User: A tyrosine on a helix marks this site on the bacterial toxin HigB-1, near an aspartate and a loop with adjacent prolines. The binder is a nanobody, numbered sequentially along its chain.

Target: MILSFKDKRTEQIREGRATRMDAALQRKAQLKLRYIAVAIDVNDLRSPPGNRLEKLTGDRKGTYSIRVNQQYRSCFRWTPQGAKEVEFTDYH

Starting design: QVQLQESGGGLVQAGGSLRLSCAVSGISISGYSVYWYRQAPGKQRELVAIIYITGNIGYADSAKGRFTISRDNTKNTVYLQMDNLKPEDTAVYYCNASDSDVEYWGQGTQVTVSS

Structure prediction before any mutation:
């Protein structure tokens, strides 16, 4: 369950609203957000393998990412109730 | 050879029910998470339901309360029971079995819900 978004563009992607993004990228990003939305346990996001689930370190403790493509990821803070501060972002 | 074969699709009236099967050979489904996706003409492929390796189950909002995913390890088959079907459920339904390393796709089964 997604409890909150960090920005409006990520919310628009989740809702399937028109954005300025490339259409194919937006479709993939929306699918990746749906994986986050339906997950009950963050470790279940290790499948499918293209998610490349990562736990972030340092001052982003409790934050994870899944891969959208070679350039973009969706980042989120995981809680027992679901994902918070979900963000589609360029992340290296 | 790993094969996933969906079956149980067809034409059904609105309010009706269908039970889809994803029969798997070449691997044991108990070692994989199994996903149901659907794709309507002109629409994006969307996630419908998941049964994870752990036995955890997830549903998309469009499926919650109407669809039930289940697994029968003795038949190496995953099911999607679809109740109270609506015209917007019309799509090709695909199963996918995956773990952290690999994924396998079925060919899909057509579901058509008439008003």
């Amino acid at each position: 369950m997604i409890l909150s978004f960090k920005d409006k563009r990520t919310e628009q992607i989740r809702e399937g609203r028109a954005t300025r993004m490339d259409a194919a990228l937006q479709r993939k990003a929306q699918l990746k957000l749906r994986y986050i939305a339906v997950a009950i346990d963050v470790n279940d996001l290790r499948s499918p393998p293209g998610n490349r689930l990562e736990k972030l370190t340092g001052d982003r403790k409790g934050t994870y990412s899944i891969r959208v493509n070679q350039q973009y990821r969706s980042c989120f803070r995981w809680t027992p109730q679901g994902a918070k501060e979900v963000e589609f972002t360029d992340y290296h | 050879q790993v094969q996933l074969q969906e079956s149980g699709g067809g034409l059904v009236q609105a309010g009706g029910s269908l039970r889809l099967s994803c029969a798997v050979s070449g691997i044991s489904i108990s070692g994989y998470s199994v996903y149901w996706y659907r794709q309507a003409p002109g629409k994006q492929r969307e996630l419908v339901a998941i049964i994870y390796i752990t036995g955890n189950i997830g549903y998309a909002d469009s499926a919650k309360g109407r669809f039930t995913i289940s697994r029968d390890n003795t038949k190496n088959t995953v099911y999607l029971q679809m109740d109270n079907l609506k015209p917007e459920d019309t799509a090709v339904y695909y199963c996918n079995a995956s773990d952290s390393d690999v994924e396998y796709w079925g060919q899909g089964t057509q579901v058509t819900v008439s008003s």

How do they meet?

Model: All structures and outcomes here are computational estimates, not measurements. The binder's Y35, in CDR1, lies against the target's Y35, S47 and P48. CDR2 faces the target's V38 and D44, CDR3 runs past its R46 to P49, and the framework reaches its R14, R27 and R34. Each step is compared with the best design so far.

User: The binder's S33, in CDR1, hydrogen-bonds to the target's S47. Does S33T bind less or more avidly?

Model: Less avidly, by prediction, and with no reliable pose. Threonine keeps the hydroxyl, but its extra methyl may crowd the bond.

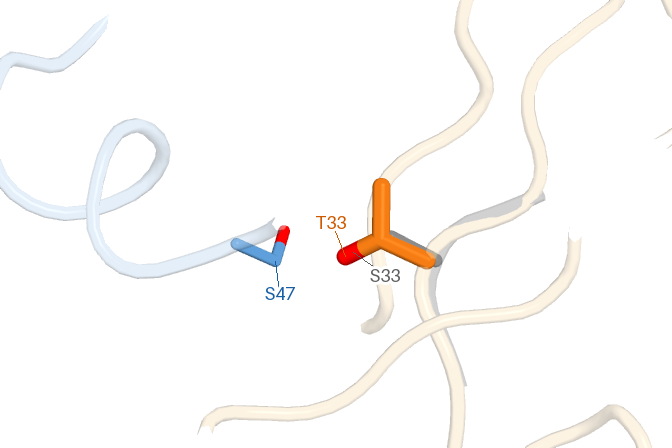
S33T laid onto the earlier pose near the target's S47, with the old side chain gray, the new one orange and target residues blue. Only one of the repeated predictions is pictured each time, with dashes for its possible hydrogen bonds; a bond that most other predictions lack is treated as absent in the text.

User: In CDR2, Y52 rests against the target's D44. Would Y52H be an upgrade?

Model: No, a predicted downgrade, with uncertain placement. The smaller, more polar ring probably covers this surface less well.

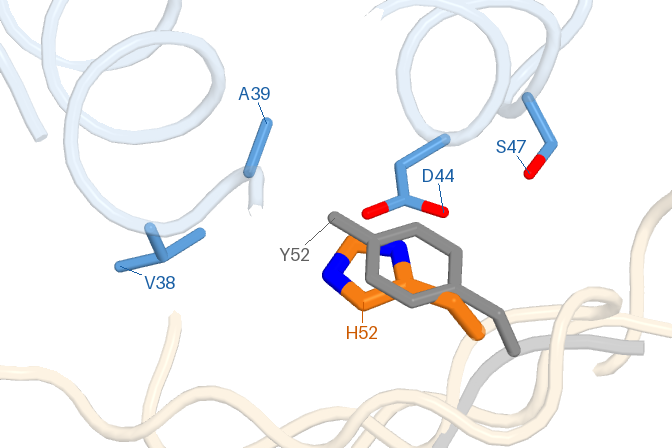
Y52H beside the target's V38, A39, D44 and S47.

User: What happens to binding if that same tyrosine gets the substitution Y52P?

Model: Modelled binding gets much weaker, and no convincing pose emerges. Proline removes the aromatic ring and may also distort the CDR2 backbone.

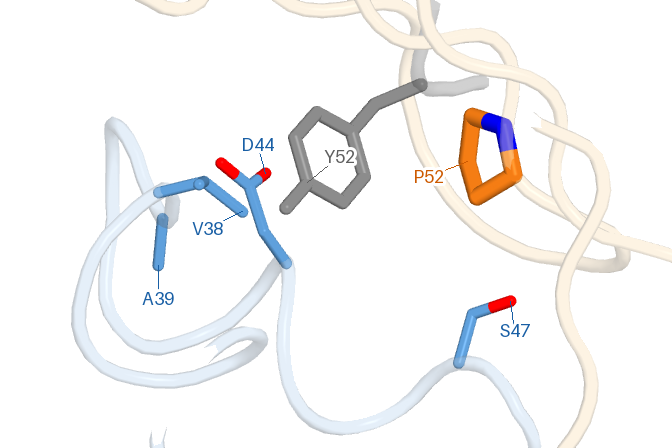
Y52P with the target's V38, A39, D44 and S47.

User: D101, in CDR3, only grazes the target's P49. Does D101P bind more tightly?

Model: No, computed binding is weaker and the pose is doubtful. With little contact to lose, the cost may come from constraining the loop.

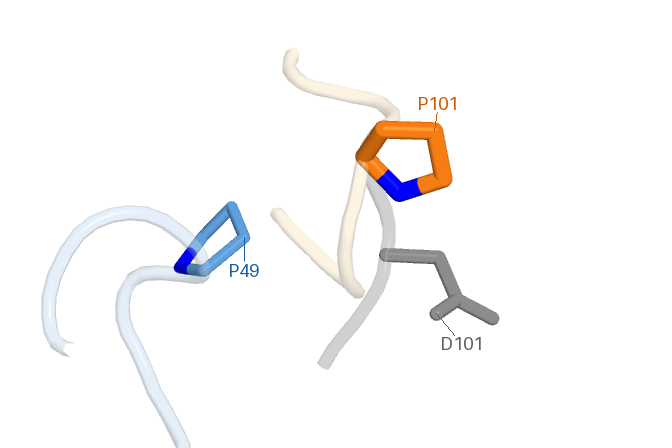
D101P near the target's P49.

User: G58, in CDR2, just brushes the target's V38. Tell me what G58D does to affinity.

Model: It lowers predicted affinity sharply, leaving no dependable pose. A carboxylate pressed against valine would probably shed water without finding a polar partner.

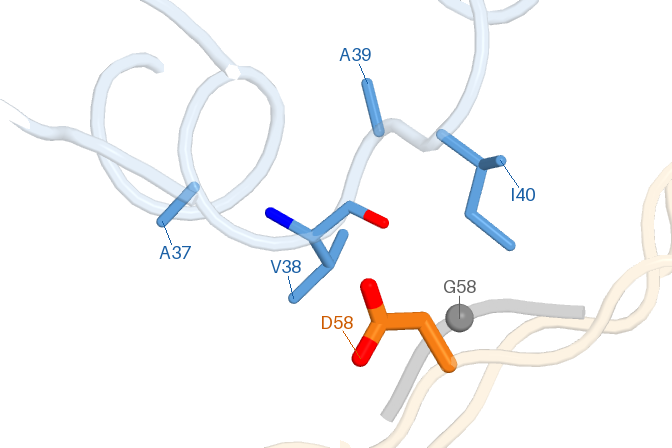
G58D facing the target's A37, V38, A39 and I40.

User: T54, in CDR2, hydrogen-bonds to the target's D44. Does T54N hold on more tightly?

Model: Seemingly not; its modelled grip loosens greatly and its placement is unclear. Asparagine can donate a hydrogen bond, but its longer reach may not suit the spacing.

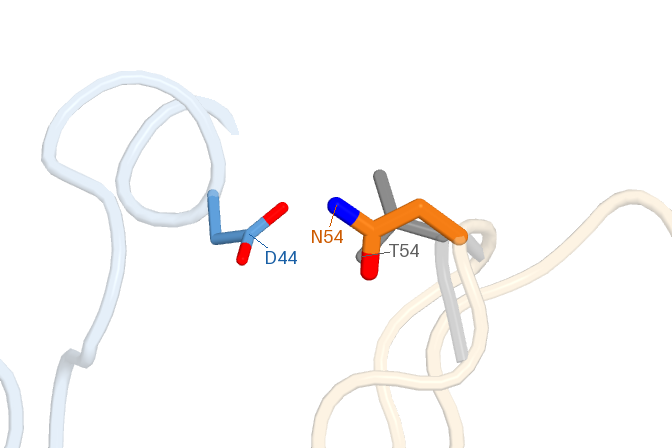
T54N laid onto the earlier pose by the target's D44.

User: The binder's Y35 contacts the target's Y35, S47 and P48, hydrogen-bonding to both the side chain and backbone of S47. Does Y35K bind less or more avidly?

Model: Far less avidly, the predictions say, with no trustworthy pose. A flexible, charged lysine probably cannot replace a ring that supplies both a flat surface and a positioned hydroxyl.

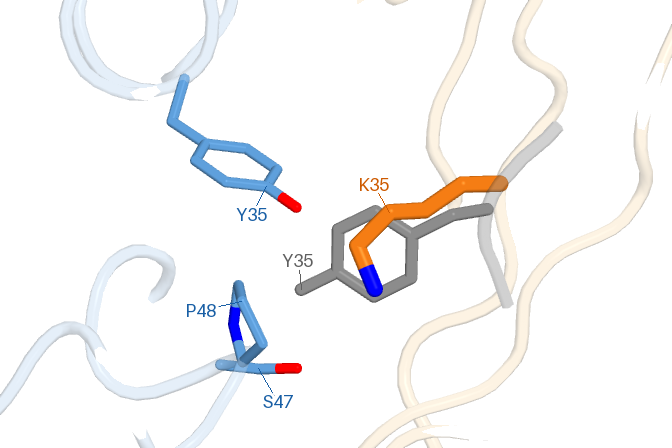
Y35K among the target's Y35, S47 and P48.

User: D99, in CDR3, skims the target's R46, S47, P48 and P49. Would D99T be an upgrade?

Model: Yes, a predicted upgrade, so it is carried forward. T99 touches the same residues just as lightly, but the binder's S100 now rests on the target's R46. Removing the charge or adding a branched side chain may help the loop settle.

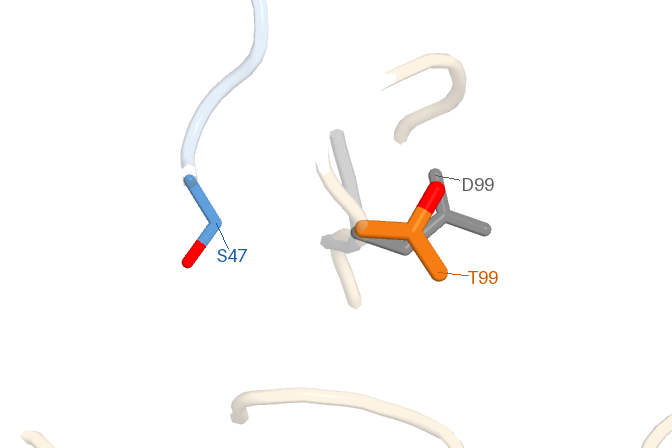
D99T near the target's S47.

User: Back at G58, with its faint touch on the target's V38, what happens with G58A?

Model: Computed binding improves, and the best design so far becomes G58A+D99T. The new methyl sits against V38. Given the aspartate result, this spot seems to suit something small and nonpolar.

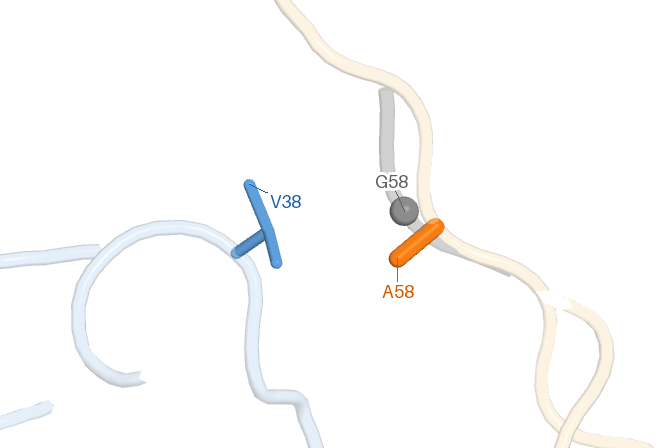
G58A beside the target's V38.

User: In CDR3, S100 leans on the target's R46 and D101 grazes its P49. Does S100G+D101Y bind more tightly?

Model: No, predicted binding is weaker. G100 only skims R46, S47 and P49, and Y101 still hardly meets P49, though the binder's N56 gains contact with the target's I40. Looser contact with R46 may matter, but the two substitutions cannot be separated.

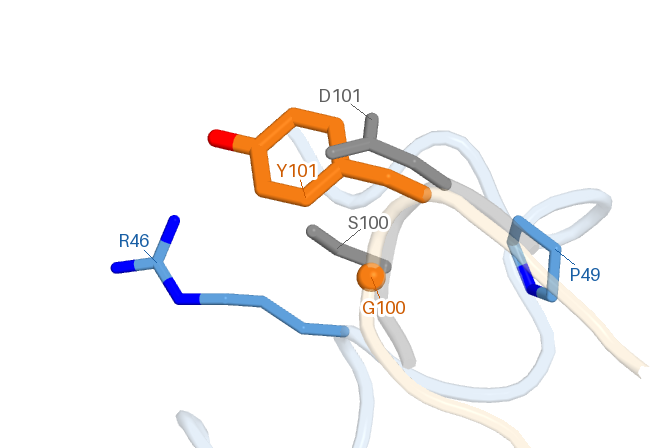
S100G+D101Y with the target's R46 and P49.

User: Tell me what S100Y alone does to affinity, replacing that serine against the target's R46.

Model: It lowers the computed affinity. Y100 still lies on R46, so the contacts do not explain the drop.

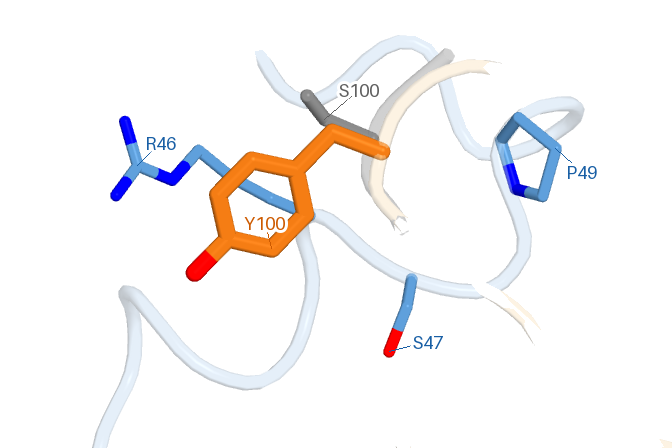
S100Y near the target's R46, S47 and P49.

User: The binder's Y35 is the residue meeting the target's Y35, S47 and P48. Does Y35K hold on more tightly when added to G58A+D99T?

Model: Seemingly not; its predicted grip loosens drastically, again without a credible pose. The gains elsewhere apparently cannot cover for the missing ring and hydroxyl.

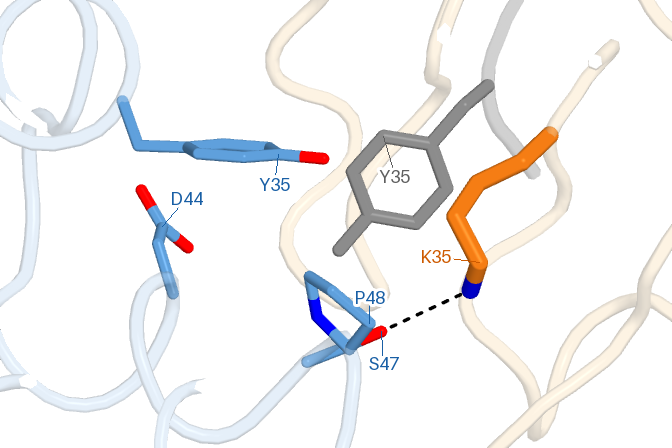
Y35K with the target's Y35, D44, S47 and P48.

User: T99 skims the target's R46 to P49, and S100 rests on that R46. Does T99R+S100G bind less or more avidly?

Model: Far less avidly in the model, with the pose unresolved. The new arginine may repel R46, and glycine may slacken the loop, but neither is tested alone.

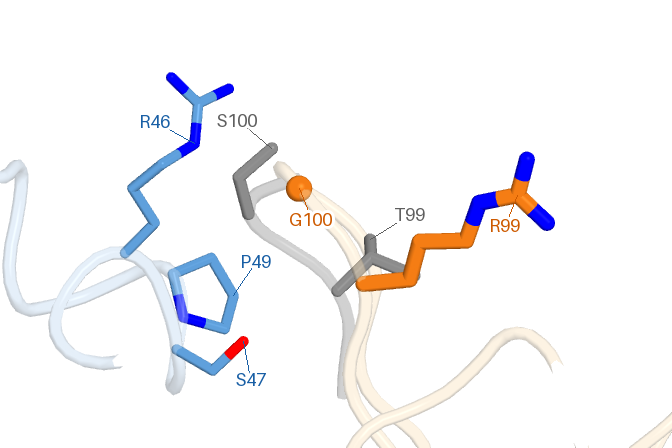
T99R+S100G by the target's R46, S47 and P49.

User: V102, in CDR3, has only a glancing contact with the target's P49. Would V102W be an upgrade?

Model: No, a computed downgrade. Aromatic rings often stack on proline, but W102 scarcely reaches P49 either. The contacts leave the loss unexplained.

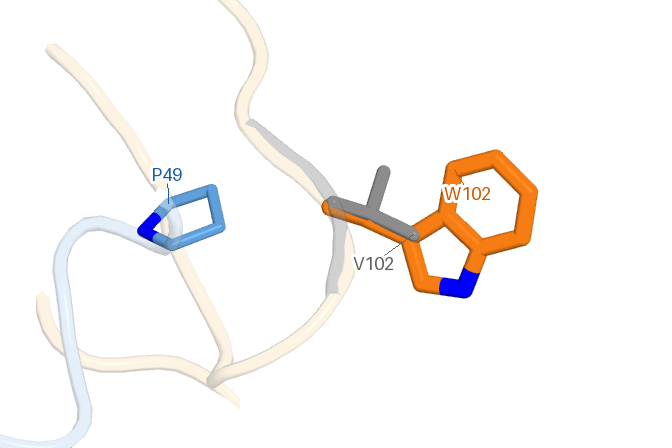
V102W near the target's P49.

User: Returning to Y52, against the target's D44, what happens with Y52L?

Model: Predicted binding gets much weaker. L52 contacts the target's I40 and D44, but the binder sits in a different pose. Together with histidine and proline, this suggests that tyrosine's broad ring helps set the binder's orientation.

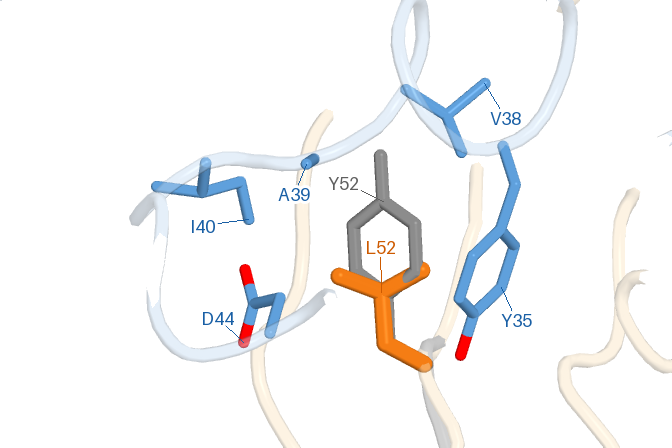
Y52L, with the old binder laid onto the new pose, near the target's Y35, V38, A39, I40 and D44.

User: T54 hydrogen-bonds to the target's D44, and V102 brushes its P49. Does T54H+V102Y bind more tightly?

Model: No, modelled binding is far weaker, with no settled pose. A bulky histidine may disrupt the bond to D44, as suspected for asparagine, but the tyrosine could contribute too.

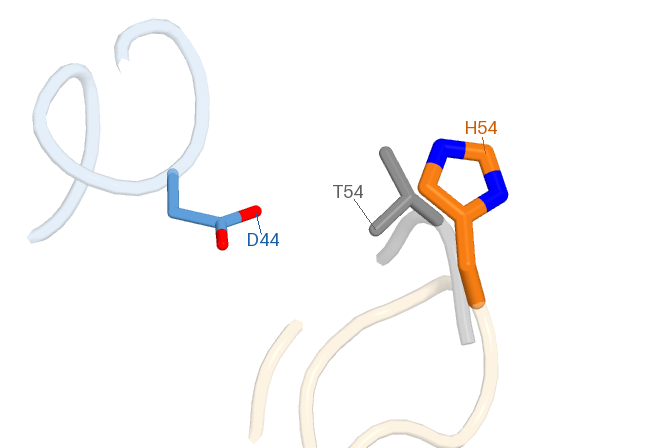
T54H beside the target's D44.

User: Take T54, bonded to the target's D44, and D101, grazing its P49. Tell me what T54S+D101E does to affinity.

Model: It raises predicted affinity, and both substitutions are kept. S54 retains the hydrogen bond to D44, while E101 remains marginal to P49. Serine may give the hydroxyl more freedom, but the contacts show no clear cause, and neither substitution can be credited alone.

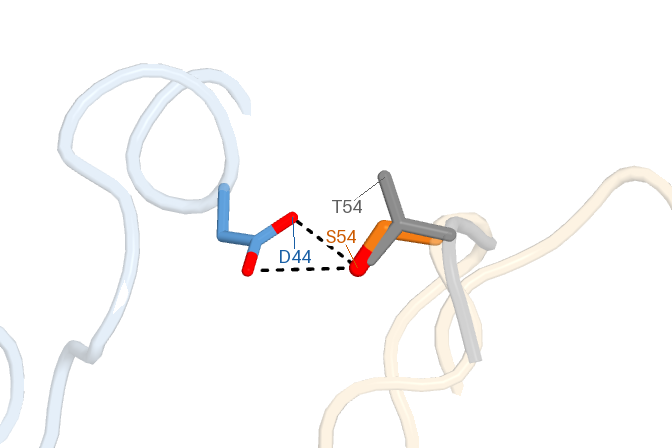
T54S beside the target's D44.

User: Which design comes out best overall?

Model: The one carrying T54S+G58A+D99T+D101E. It is predicted to bind far better than the starting design, with a confidently modelled interface.

Final design: QVQLQESGGGLVQAGGSLRLSCAVSGISISGYSVYWYRQAPGKQRELVAIIYISGNIAYADSAKGRFTISRDNTKNTVYLQMDNLKPEDTAVYYCNASTSEVEYWGQGTQVTVSS

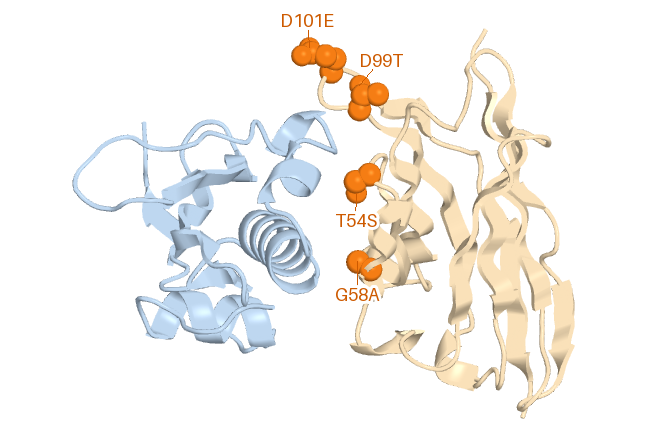
The whole final complex, with the target pale blue, the binder pale orange and side chains that differ from the start as orange spheres.

User: What does this target want from a binder?

Model: The predictions favor a tyrosine at binder position 35, lying against the target's Y35 and P48 and hydrogen-bonding to its S47, supported by serine at binder position 33. Around the target's D44, they favor tyrosine at binder position 52 and a short hydroxyl side chain at 54. The binder's N56 also bonds to D44, though it is never varied. Facing the target's V38, they favor a small nonpolar side chain, alanine, at binder position 58.

Along the target's R46 to P49, they favor threonine over aspartate at binder position 99 and keeping serine at 100. Glutamate at 101 is supported only together with T54S. The framework's Y37 and L47 also meet the target's Y35, but are untested.

The predictions discourage replacing the binder's Y35 or Y52, putting a carboxylate against the target's V38, enlarging binder positions 33 or 54, and placing proline at 101. Every variant adding an aromatic ring at binder positions 100 to 102 also fares worse, so the computed preference is for small adjustments around the existing tyrosines and hydrogen bonds.